# Fitting an antibody to the KH domain of ribosomal protein uS3

How can an antibody grip a surface where oily side chains lie among charged ones, beside a strand with exposed backbone? Burying hydrocarbon generally pays, but each polar group taken out of water needs a new partner. This is the problem posed by the type-2 KH domain of small ribosomal subunit protein uS3 from Pseudomonas aeruginosa. Every structure and outcome here is a computed estimate, plausible but unmeasured.

Target: VREYLQDKLKSASVSRIDIHRPAQTARITIHTARPGIVIGKKGEDVEKLRQDLTKQMGVPVHINIEEIR

Starting antibody Fv: VH: QVQLVESGGGVVRPGRSLRLSCAASGFTFGNYGMNWVRQAPGKGLEWVAYIQMFDGNTYYRDSVKGRFTISRDDSKNTLYLQMNSLRTEDTAVYYCARQLLNFFNFRNHPGELGVWGLGTTVTVSS VL: DIVMTQSPLSLSVTPGEPASISCRSSQSLLDSNGNTILDWYLQKPGHSPQLLIYLVSFRHSGVPDRFSGSGSGTEYTLKISRVEAEDVGVYYCMQGTPGSATFGQGTKLEIK

Folding the sequences together gives this model.
Amino acid sequence: VREYLQDKLKSASVSRIDIHRPAQTARITIHTARPGIVIGKKGEDVEKLRQDLTKQMGVPVHINIEEIR
Amino acid sequence: QVQLVESGGGVVRPGRSLRLSCAASGFTFGNYGMNWVRQAPGKGLEWVAYIQMFDGNTYYRDSVKGRFTISRDDSKNTLYLQMNSLRTEDTAVYYCARQLLNFFNFRNHPGELGVWGLGTTVTVSS
Amino acid sequence: DIVMTQSPLSLSVTPGEPASISCRSSQSLLDSNGNTILDWYLQKPGHSPQLLIYLVSFRHSGVPDRFSGSGSGTEYTLKISRVEAEDVGVYYCMQGTPGSATFGQGTKLEIK
Repeated sequence: VREYLQDKLKSASVSRIDIHRPAQTARITIHTARPGIVIGKKGEDVEKLRQDLTKQMGVPVHINIEEIR
Repeated sequence: QVQLVESGGGVVRPGRSLRLSCAASGFTFGNYGMNWVRQAPGKGLEWVAYIQMFDGNTYYRDSVKGRFTISRDDSKNTLYLQMNSLRTEDTAVYYCARQLLNFFNFRNHPGELGVWGLGTTVTVSS
Repeated sequence: DIVMTQSPLSLSVTPGEPASISCRSSQSLLDSNGNTILDWYLQKPGHSPQLLIYLVSFRHSGVPDRFSGSGSGTEYTLKISRVEAEDVGVYYCMQGTPGSATFGQGTKLEIK
């Protein structure tokens, strides 16, 4: 999962990816200087990413983005 | 650092108008959903209005629909609340608040208010 | 319209002791996608509110792990495992639905 995200988000200046798996869910926090690139136009890119991770991980996925400066 | 600074509060008579502003800094304003939350003197918190990122769709508590308008100018990093036909029950401190970037579904709901301003006071009295 | 009812409305706690605040909704907060939008906020005396917990149980960045949230359906709880003096203030739950949000009436926490 981490390697997949690092590859997928190469252009987003990601500094850290935190993965937490509480109680049959997954919470992924992406620390990036460029949240707009992760989010995409009208949130389309982040929604696709969430759906793909849900399939890959087999549990509901929540994506949190932390903007860094 | 991330900051939200409200302004535009004051003392007005019922039926008058005020426009509140919230100046944002330290983050990419256009990426975030924004809210107004108010607190009457000695009372609890009350959600007022929400404006989405991207499309700018707006949502209001029932008691302010048709009187208040939330808007944003992403080029100026500023959130607005136009308050028309003010009533005494609108007397409150008004907070500007920034939503988290948390994606689990479409972002058409208010809440997850991670950053708050200091508030601006609106007093509506005769 | 969803009504959020907090209890107790006030509590006085000895430092180091646990505290529990509940929030009841007038209808289930489980949405059609299996998510529940339920936040907890603290307003310290003289300050703006601050987010503690979102999505029922997730701690906001910087919130100490002595704070935890739980619940489902119509019943939700904020727990503080060991109350400290800095925890004094008013706690609010808040629910979110598409296009609307509602706070509870608040719970004042004081130190004995």

Numbering is sequential along each chain and follows no antibody scheme. Antibody residues are marked heavy or light; all others belong to the target. Each mutant is made from, and compared with, the best design so far, called the template.

## Mutant 1

What follows from changing M to W at heavy position 53 (CDR-H2), E to M at heavy position 112 (CDR-H3) and L to V at light position 30 (CDR-L1)? None of the old residues steadily touches the target.

Prediction: The mutant comes out slightly ahead and becomes the template. Heavy W53 lies against I39, K42 and G43, while the other two make no lasting contact. Burial of the broad indole may outweigh losses that include heavy D55's salt bridge to K42, though no mutation is isolated.

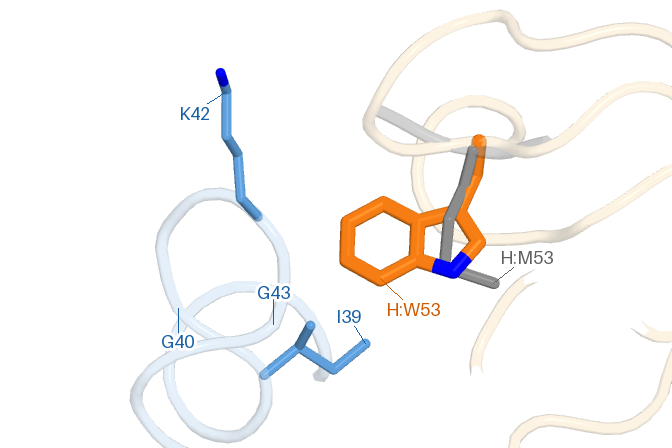
M to W at heavy position 53, old side chain gray and new orange, with target I39, G40, K42 and G43 in blue. Dashes in these pictures mark polar contacts in a single prediction; the description keeps to bonds found in a majority of the models.

## Mutant 2

Heavy F103 in CDR-H3 rests on I39, V46 and I65 and forms a backbone-to-backbone hydrogen bond with I63. What does F to L at this position do?

Prediction: It falls far behind, with no reliable placement on the target. Leucine is also hydrophobic, so the ring's size and flat shape probably matter.

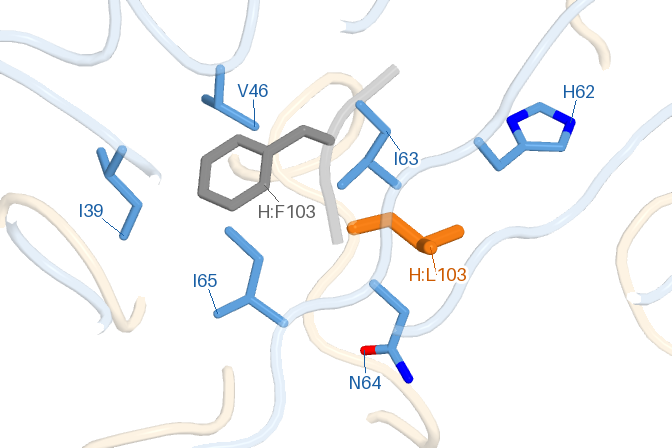
F to L at heavy position 103, with target I39, V46 and H62 through I65.

## Mutant 3

Suppose F to L at heavy position 103 accompanies Q to N at heavy position 52 and N to E at heavy position 105. Heavy F103 covers the hydrophobic patch, heavy Q52 has no steady contact, and heavy N105 grazes E47 and R50. What happens?

Prediction: This combination comes out behind. The antibody shifts, and heavy L103 lies along H62, I63 and N64. Heavy E105 meets R50 and hydrogen-bonds to H62, but approaches the like-charged E47. Both repulsion and lost packing may contribute.

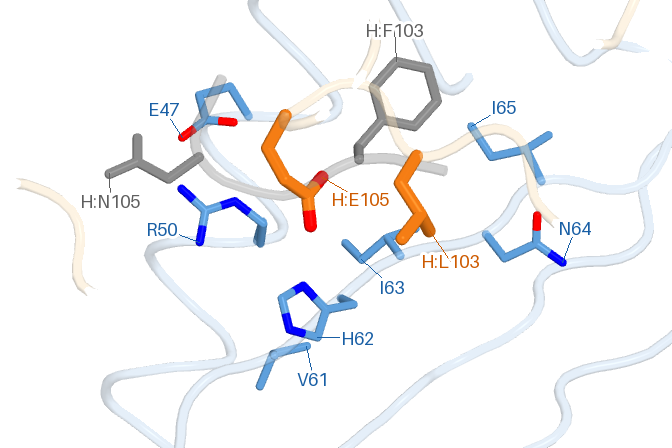
F to L at heavy position 103 and N to E at 105, with target E47, R50 and V61 through I65.

## Mutant 4

Heavy F54 in CDR-H2 leans on K42. How does F to Y at this position fare?

Prediction: It comes out about level, and the template stays. Tyrosine keeps the K42 contact, and its hydroxyl apparently adds little. New hydrogen bonds from heavy N102 to H62 and N64 bring no evident gain.

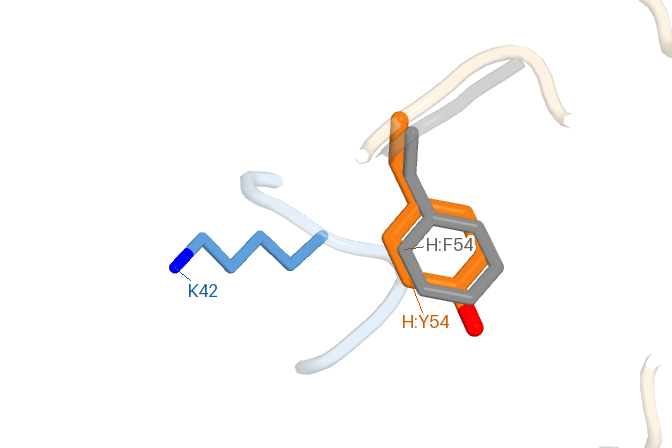
F to Y at heavy position 54, with target K42.

## Mutant 5

In CDR-H3, heavy F104 touches H62, heavy N105 grazes E47 and R50, and heavy H109 has no steady contact. What about F to P at position 104, N to P at 105 and H to Y at 109?

Prediction: The result is roughly a tie, and nothing is kept. Heavy P104 meets R50, heavy P105 skims E47, and heavy Y109 stays unengaged. The ring at heavy position 104 seems dispensable in this setting.

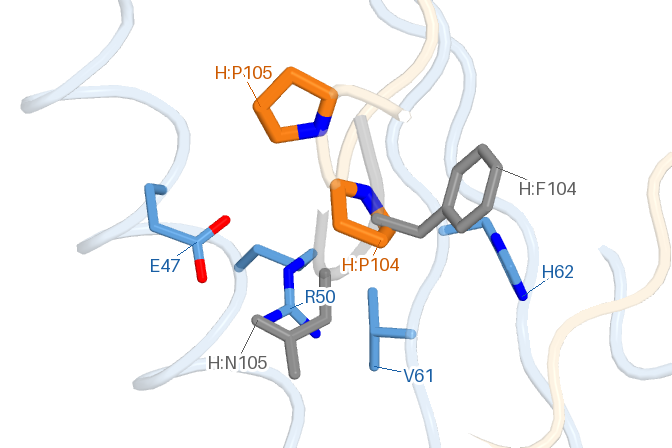
F to P at heavy position 104 and N to P at 105, with target E47, R50, V61 and H62.

## Mutant 6

Heavy W53 covers I39, K42 and G43, heavy F104 touches H62, and heavy N105 skims E47 and R50. What comes of W to A at position 53, F to D at 104 and N to E at 105?

Prediction: The mutant slips slightly behind. Heavy A53 loses contact, heavy D104 still meets H62, and heavy E105 brushes R50. The antibody shifts, and heavy T28 and Y32 lose their hydrogen bonds to E67, which may share the blame with the missing indole.

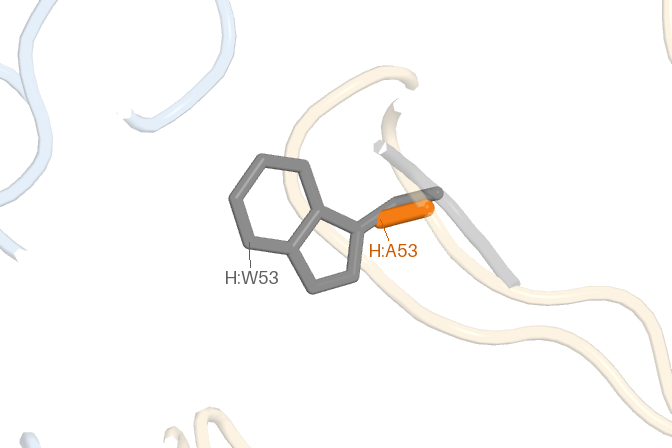
W to A at heavy position 53, with the old antibody laid onto the new pose.

## Mutant 7

Heavy F104 touches H62, and light F58 in CDR-L2 spans P22, R27 and H62. How do F to H at heavy position 104 and F to L at light position 58 fare together?

Prediction: They come out far behind. Heavy H104 has no lasting contact, light L58 keeps only H62, and heavy W53 leaves K42 and G43. Since other mutants lose heavy F104 cheaply, the light ring is the likelier cause, although it is not changed alone.

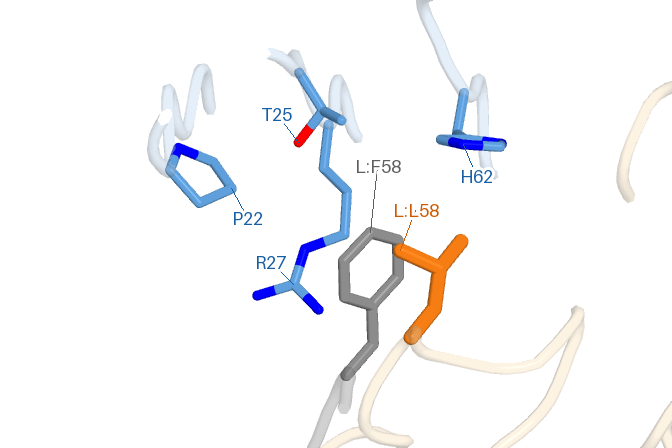
F to L at light position 58, with target P22, T25, R27 and H62.

## Mutant 8

Heavy N102 skims H62, I63 and N64, beside heavy F103 on the hydrophobic patch. What if N to Q at position 102 joins F to L at 103?

Prediction: The pair lands far behind, without a trustworthy pose. The leucine does this by itself, so the glutamine's share cannot be read here.

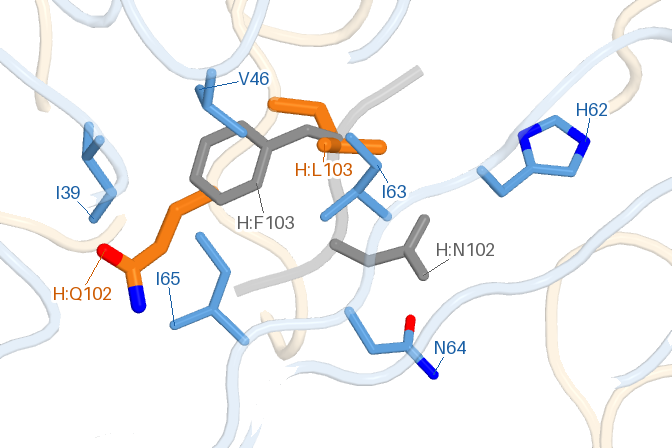
N to Q at heavy position 102 and F to L at 103, with target I39, V46 and H62 through I65.

## Mutant 9

What does N to Q at heavy position 102 do alone, given that the asparagine only brushes H62, I63 and N64?

Prediction: It too comes out far behind, and no convincing complex forms, leaving no contacts to explain why. Perhaps the longer, more flexible amide fits poorly against the strand. A lightly touching position can still be sensitive.

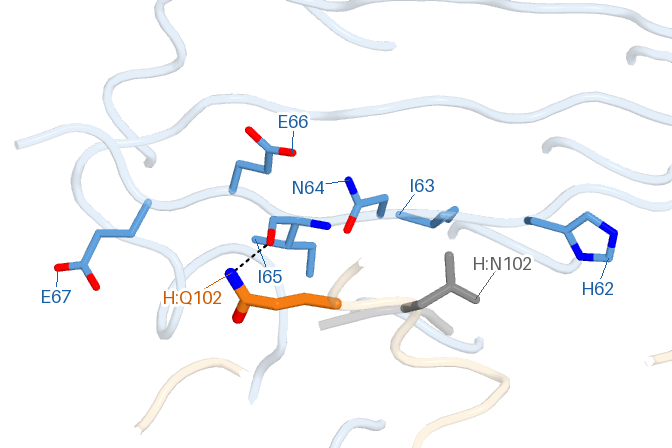
N to Q at heavy position 102, with target H62 through E67.

## Mutant 10

In CDR-H1, heavy F27 grazes E67 and R69 and heavy N31 touches I39, while light R59 in CDR-L2 skims R27. What follows from F to D at heavy position 27, N to M at heavy position 31 and R to D at light position 59?

Prediction: This mutant finishes behind. Heavy M31 reaches P35, G36 and I39, but neither aspartate engages the target, and heavy T28 loses its backbone hydrogen bond to E67. The aspartates may mask useful packing by the methionine.

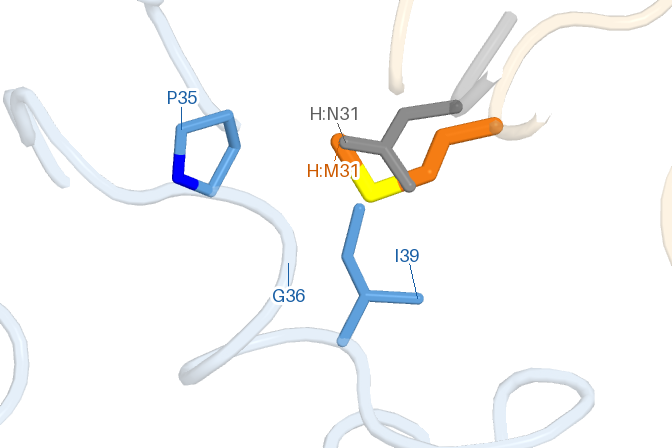
N to M at heavy position 31, with target P35, G36 and I39.

## Mutant 11

Heavy N31 sits against I39. What is the effect of N to V at this position?

Prediction: Valine edges slightly ahead and enters the template. It touches both P35 and I39, and heavy F106 gains contact with G43. A compact nonpolar side chain probably suits proline and isoleucine better than an amide does.

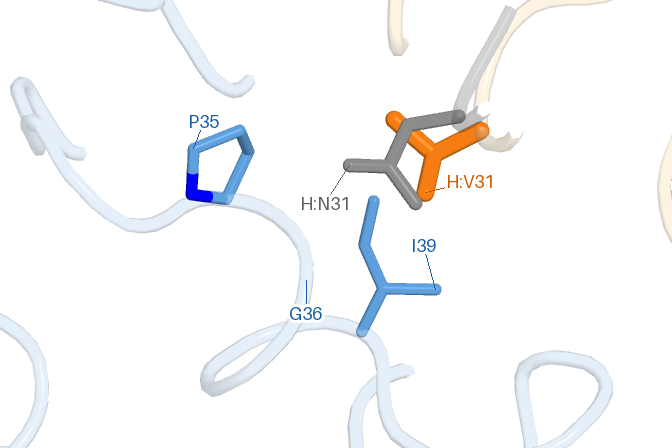
N to V at heavy position 31, with target P35, G36 and I39.

## Mutant 12

Heavy V31 touches P35 and I39, heavy N102 skims the strand, and heavy F103 covers I39, V46 and I65. What about V to N at position 31, N to E at 102 and F to L at 103?

Prediction: The trio ends far behind and cannot be placed with confidence. The leucine could account for that, so little can be inferred about glutamate.

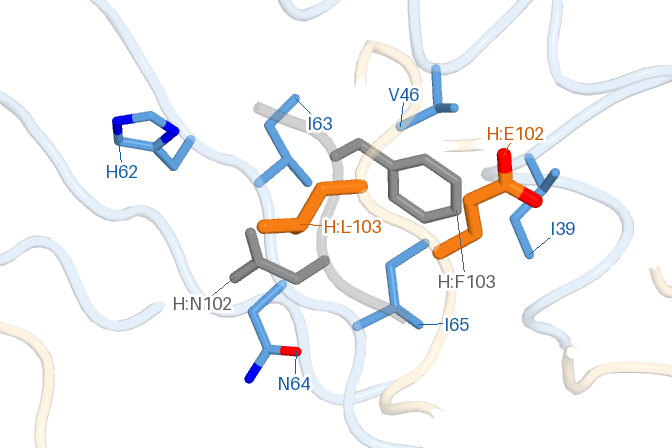
N to E at heavy position 102 and F to L at 103, with target I39, V46 and H62 through I65.

## Mutant 13

Heavy L101 in CDR-H3 nestles against I39 and I65 and pairs its backbone with that of I65. How does L to A at this position fare?

Prediction: Alanine comes out behind. It keeps the backbone bond and the I65 packing but no longer reaches I39. Leucine's value probably lies in bridging the target's helix and strand.

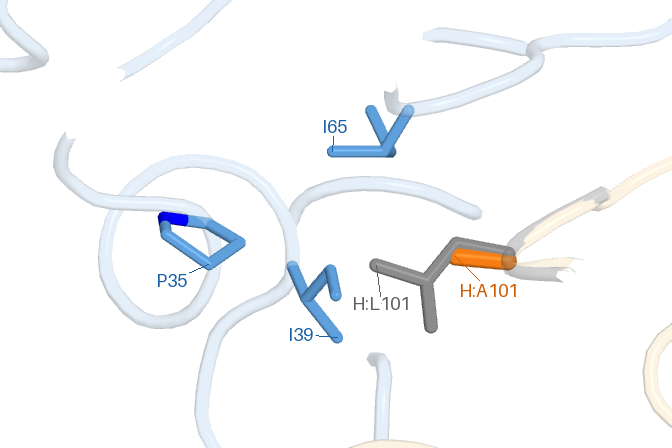
L to A at heavy position 101, with target P35, I39 and I65.

## Mutant 14

Heavy F103 rests on I39, V46 and I65, and light F58 on R27 and H62. What happens with F to L at both positions?

Prediction: The mutant drops far behind. In a shifted pose, heavy L103 touches only I63, light L58 touches only R27, and heavy L101 loses its backbone bond to I65. The rings may help hold CDR-H3 in register with the strand.

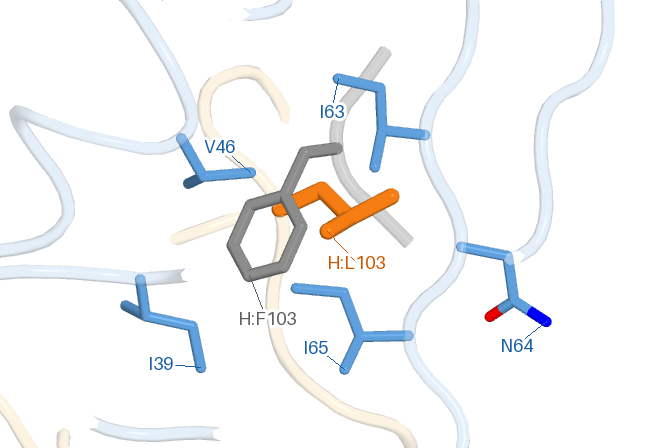
F to L at heavy position 103, with target I39, V46 and I63 through I65.

## Mutant 15

Heavy T28 in CDR-H1 hydrogen-bonds to E67 through both backbone and side chain. What does T to Y at this position do?

Prediction: It probably comes out behind. Tyrosine lies on P35 and G36 and keeps the backbone bond, but the side-chain bond is gone. Threonine's short reach seems better suited to the carboxylate, and a new salt bridge from heavy R107 to E47 does not appear to compensate.

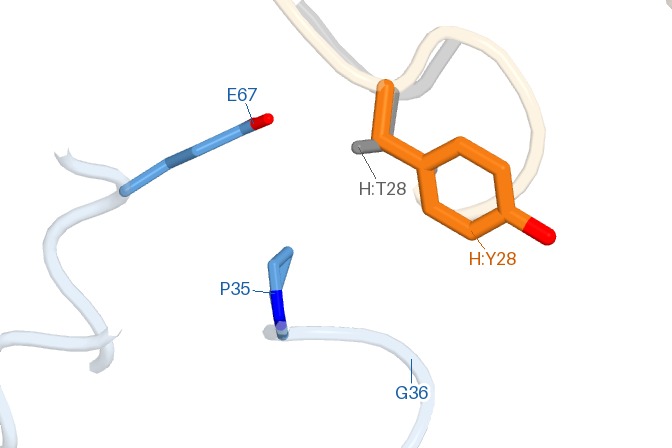
T to Y at heavy position 28, with target P35, G36 and E67.

## Mutant 16

Heavy N102 brushes H62, I63 and N64, while heavy N108, also in CDR-H3, has no steady contact. What comes of N to H at position 102 with N to P at 108?

Prediction: The pair comes out ahead and joins the template. Heavy H102 lies against H62 and N64 and hydrogen-bonds to both. Its rigid ring may present polar atoms in a way glutamine cannot. Heavy P108 makes no lasting contact but could stiffen the loop, so the credit cannot be divided.

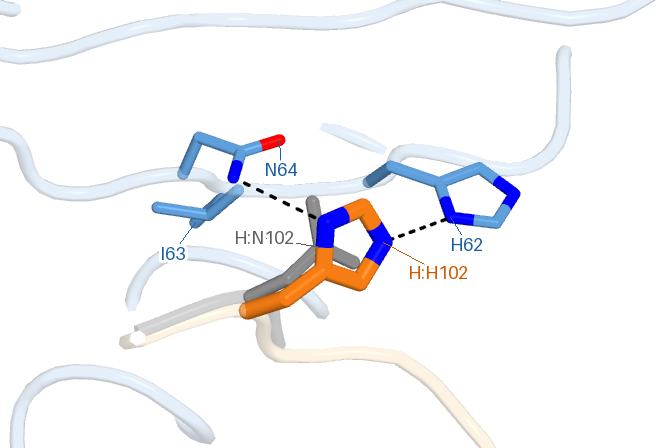
N to H at heavy position 102, with target H62, I63 and N64.

## Mutant 17

Heavy Y32 hydrogen-bonds to E67, heavy F103 covers the hydrophobic patch, and light Y54 in the framework hydrogen-bonds to N64. What follows from Y to R at heavy position 32, F to V at heavy position 103 and Y to N at light position 54?

Prediction: Together they fall far behind. Both tyrosine bonds vanish, as do those of heavy H102, and heavy R32 merely grazes I65 and E67 despite complementing the latter's charge. Heavy V103 keeps its backbone bond to I63 but turns to E47 and R50. Several losses probably add up.

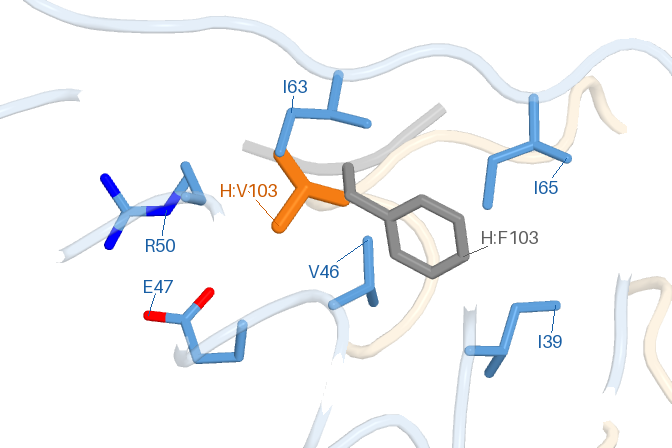
F to V at heavy position 103, with target I39, V46, E47, R50, I63 and I65.

## Mutant 18

Heavy T28 bonds to E67, heavy F54 leans on K42, and heavy L101 bridges I39 and I65. What about T to A at position 28, F to D at 54 and L to Y at 101?

Prediction: This mutant comes out far behind, with no dependable pose to show why. Tyrosine may crowd the strand, and alanine lacks a hydroxyl for E67, but both ideas are conjecture.

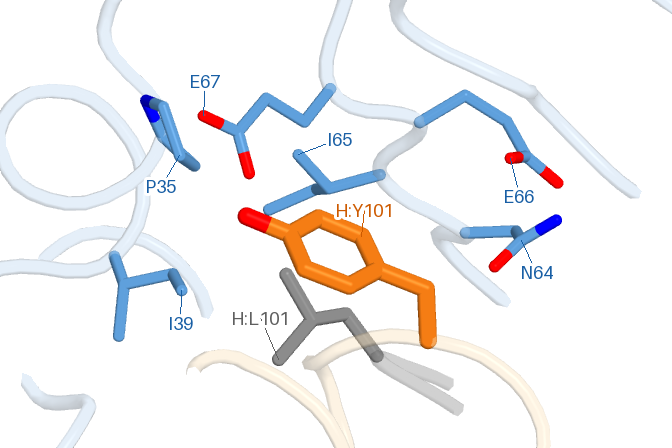
L to Y at heavy position 101, with target P35, I39 and N64 through E67.

## What the target asks of a binder

Mutant 16 is the best design, far ahead of the start in the prediction and with a confidently modelled interface. It carries the new residues heavy V31, W53, H102, P108 and M112, and light V30.

Final sequence: VH: QVQLVESGGGVVRPGRSLRLSCAASGFTFGVYGMNWVRQAPGKGLEWVAYIQWFDGNTYYRDSVKGRFTISRDDSKNTLYLQMNSLRTEDTAVYYCARQLLHFFNFRPHPGMLGVWGLGTTVTVSS VL: DIVMTQSPLSLSVTPGEPASISCRSSQSLVDSNGNTILDWYLQKPGHSPQLLIYLVSFRHSGVPDRFSGSGSGTEYTLKISRVEAEDVGVYYCMQGTPGSATFGQGTKLEIK

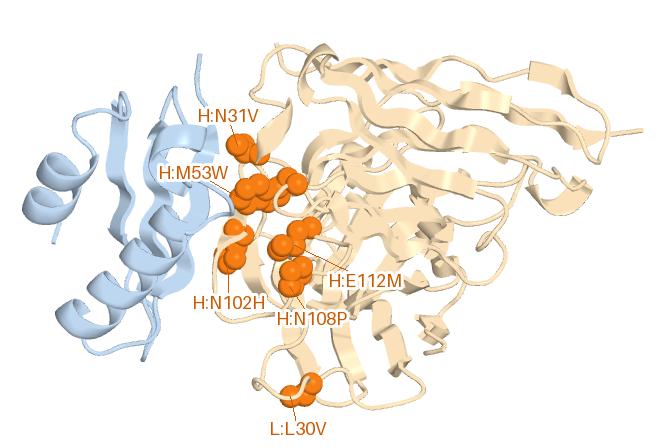
The final complex, target pale blue and antibody pale orange, with side chains that differ from the start as orange spheres.

The predictions favor a CDR-H3 that pairs its backbone with target I63 and I65 while heavy L101 and F103 cover the hydrophobic patch of I39, V46 and I65. Between them, they favor histidine at heavy position 102 facing H62 and N64, seen only alongside heavy P108.

Around this core, they favor a small nonpolar residue at heavy position 31, a broad aromatic at heavy 53 and probably a ring at light 58. Hydroxyls complete the interface, with heavy T28 and Y32 serving E67 and light Y54 serving N64. Heavy position 54 accepts either F or Y, and heavy 104 and 105 tolerate prolines.

The changes to avoid are smaller aliphatic residues at heavy positions 101 and 103, glutamine at heavy 102 and, less certainly, trading a hydrogen bond to E67 for extra packing.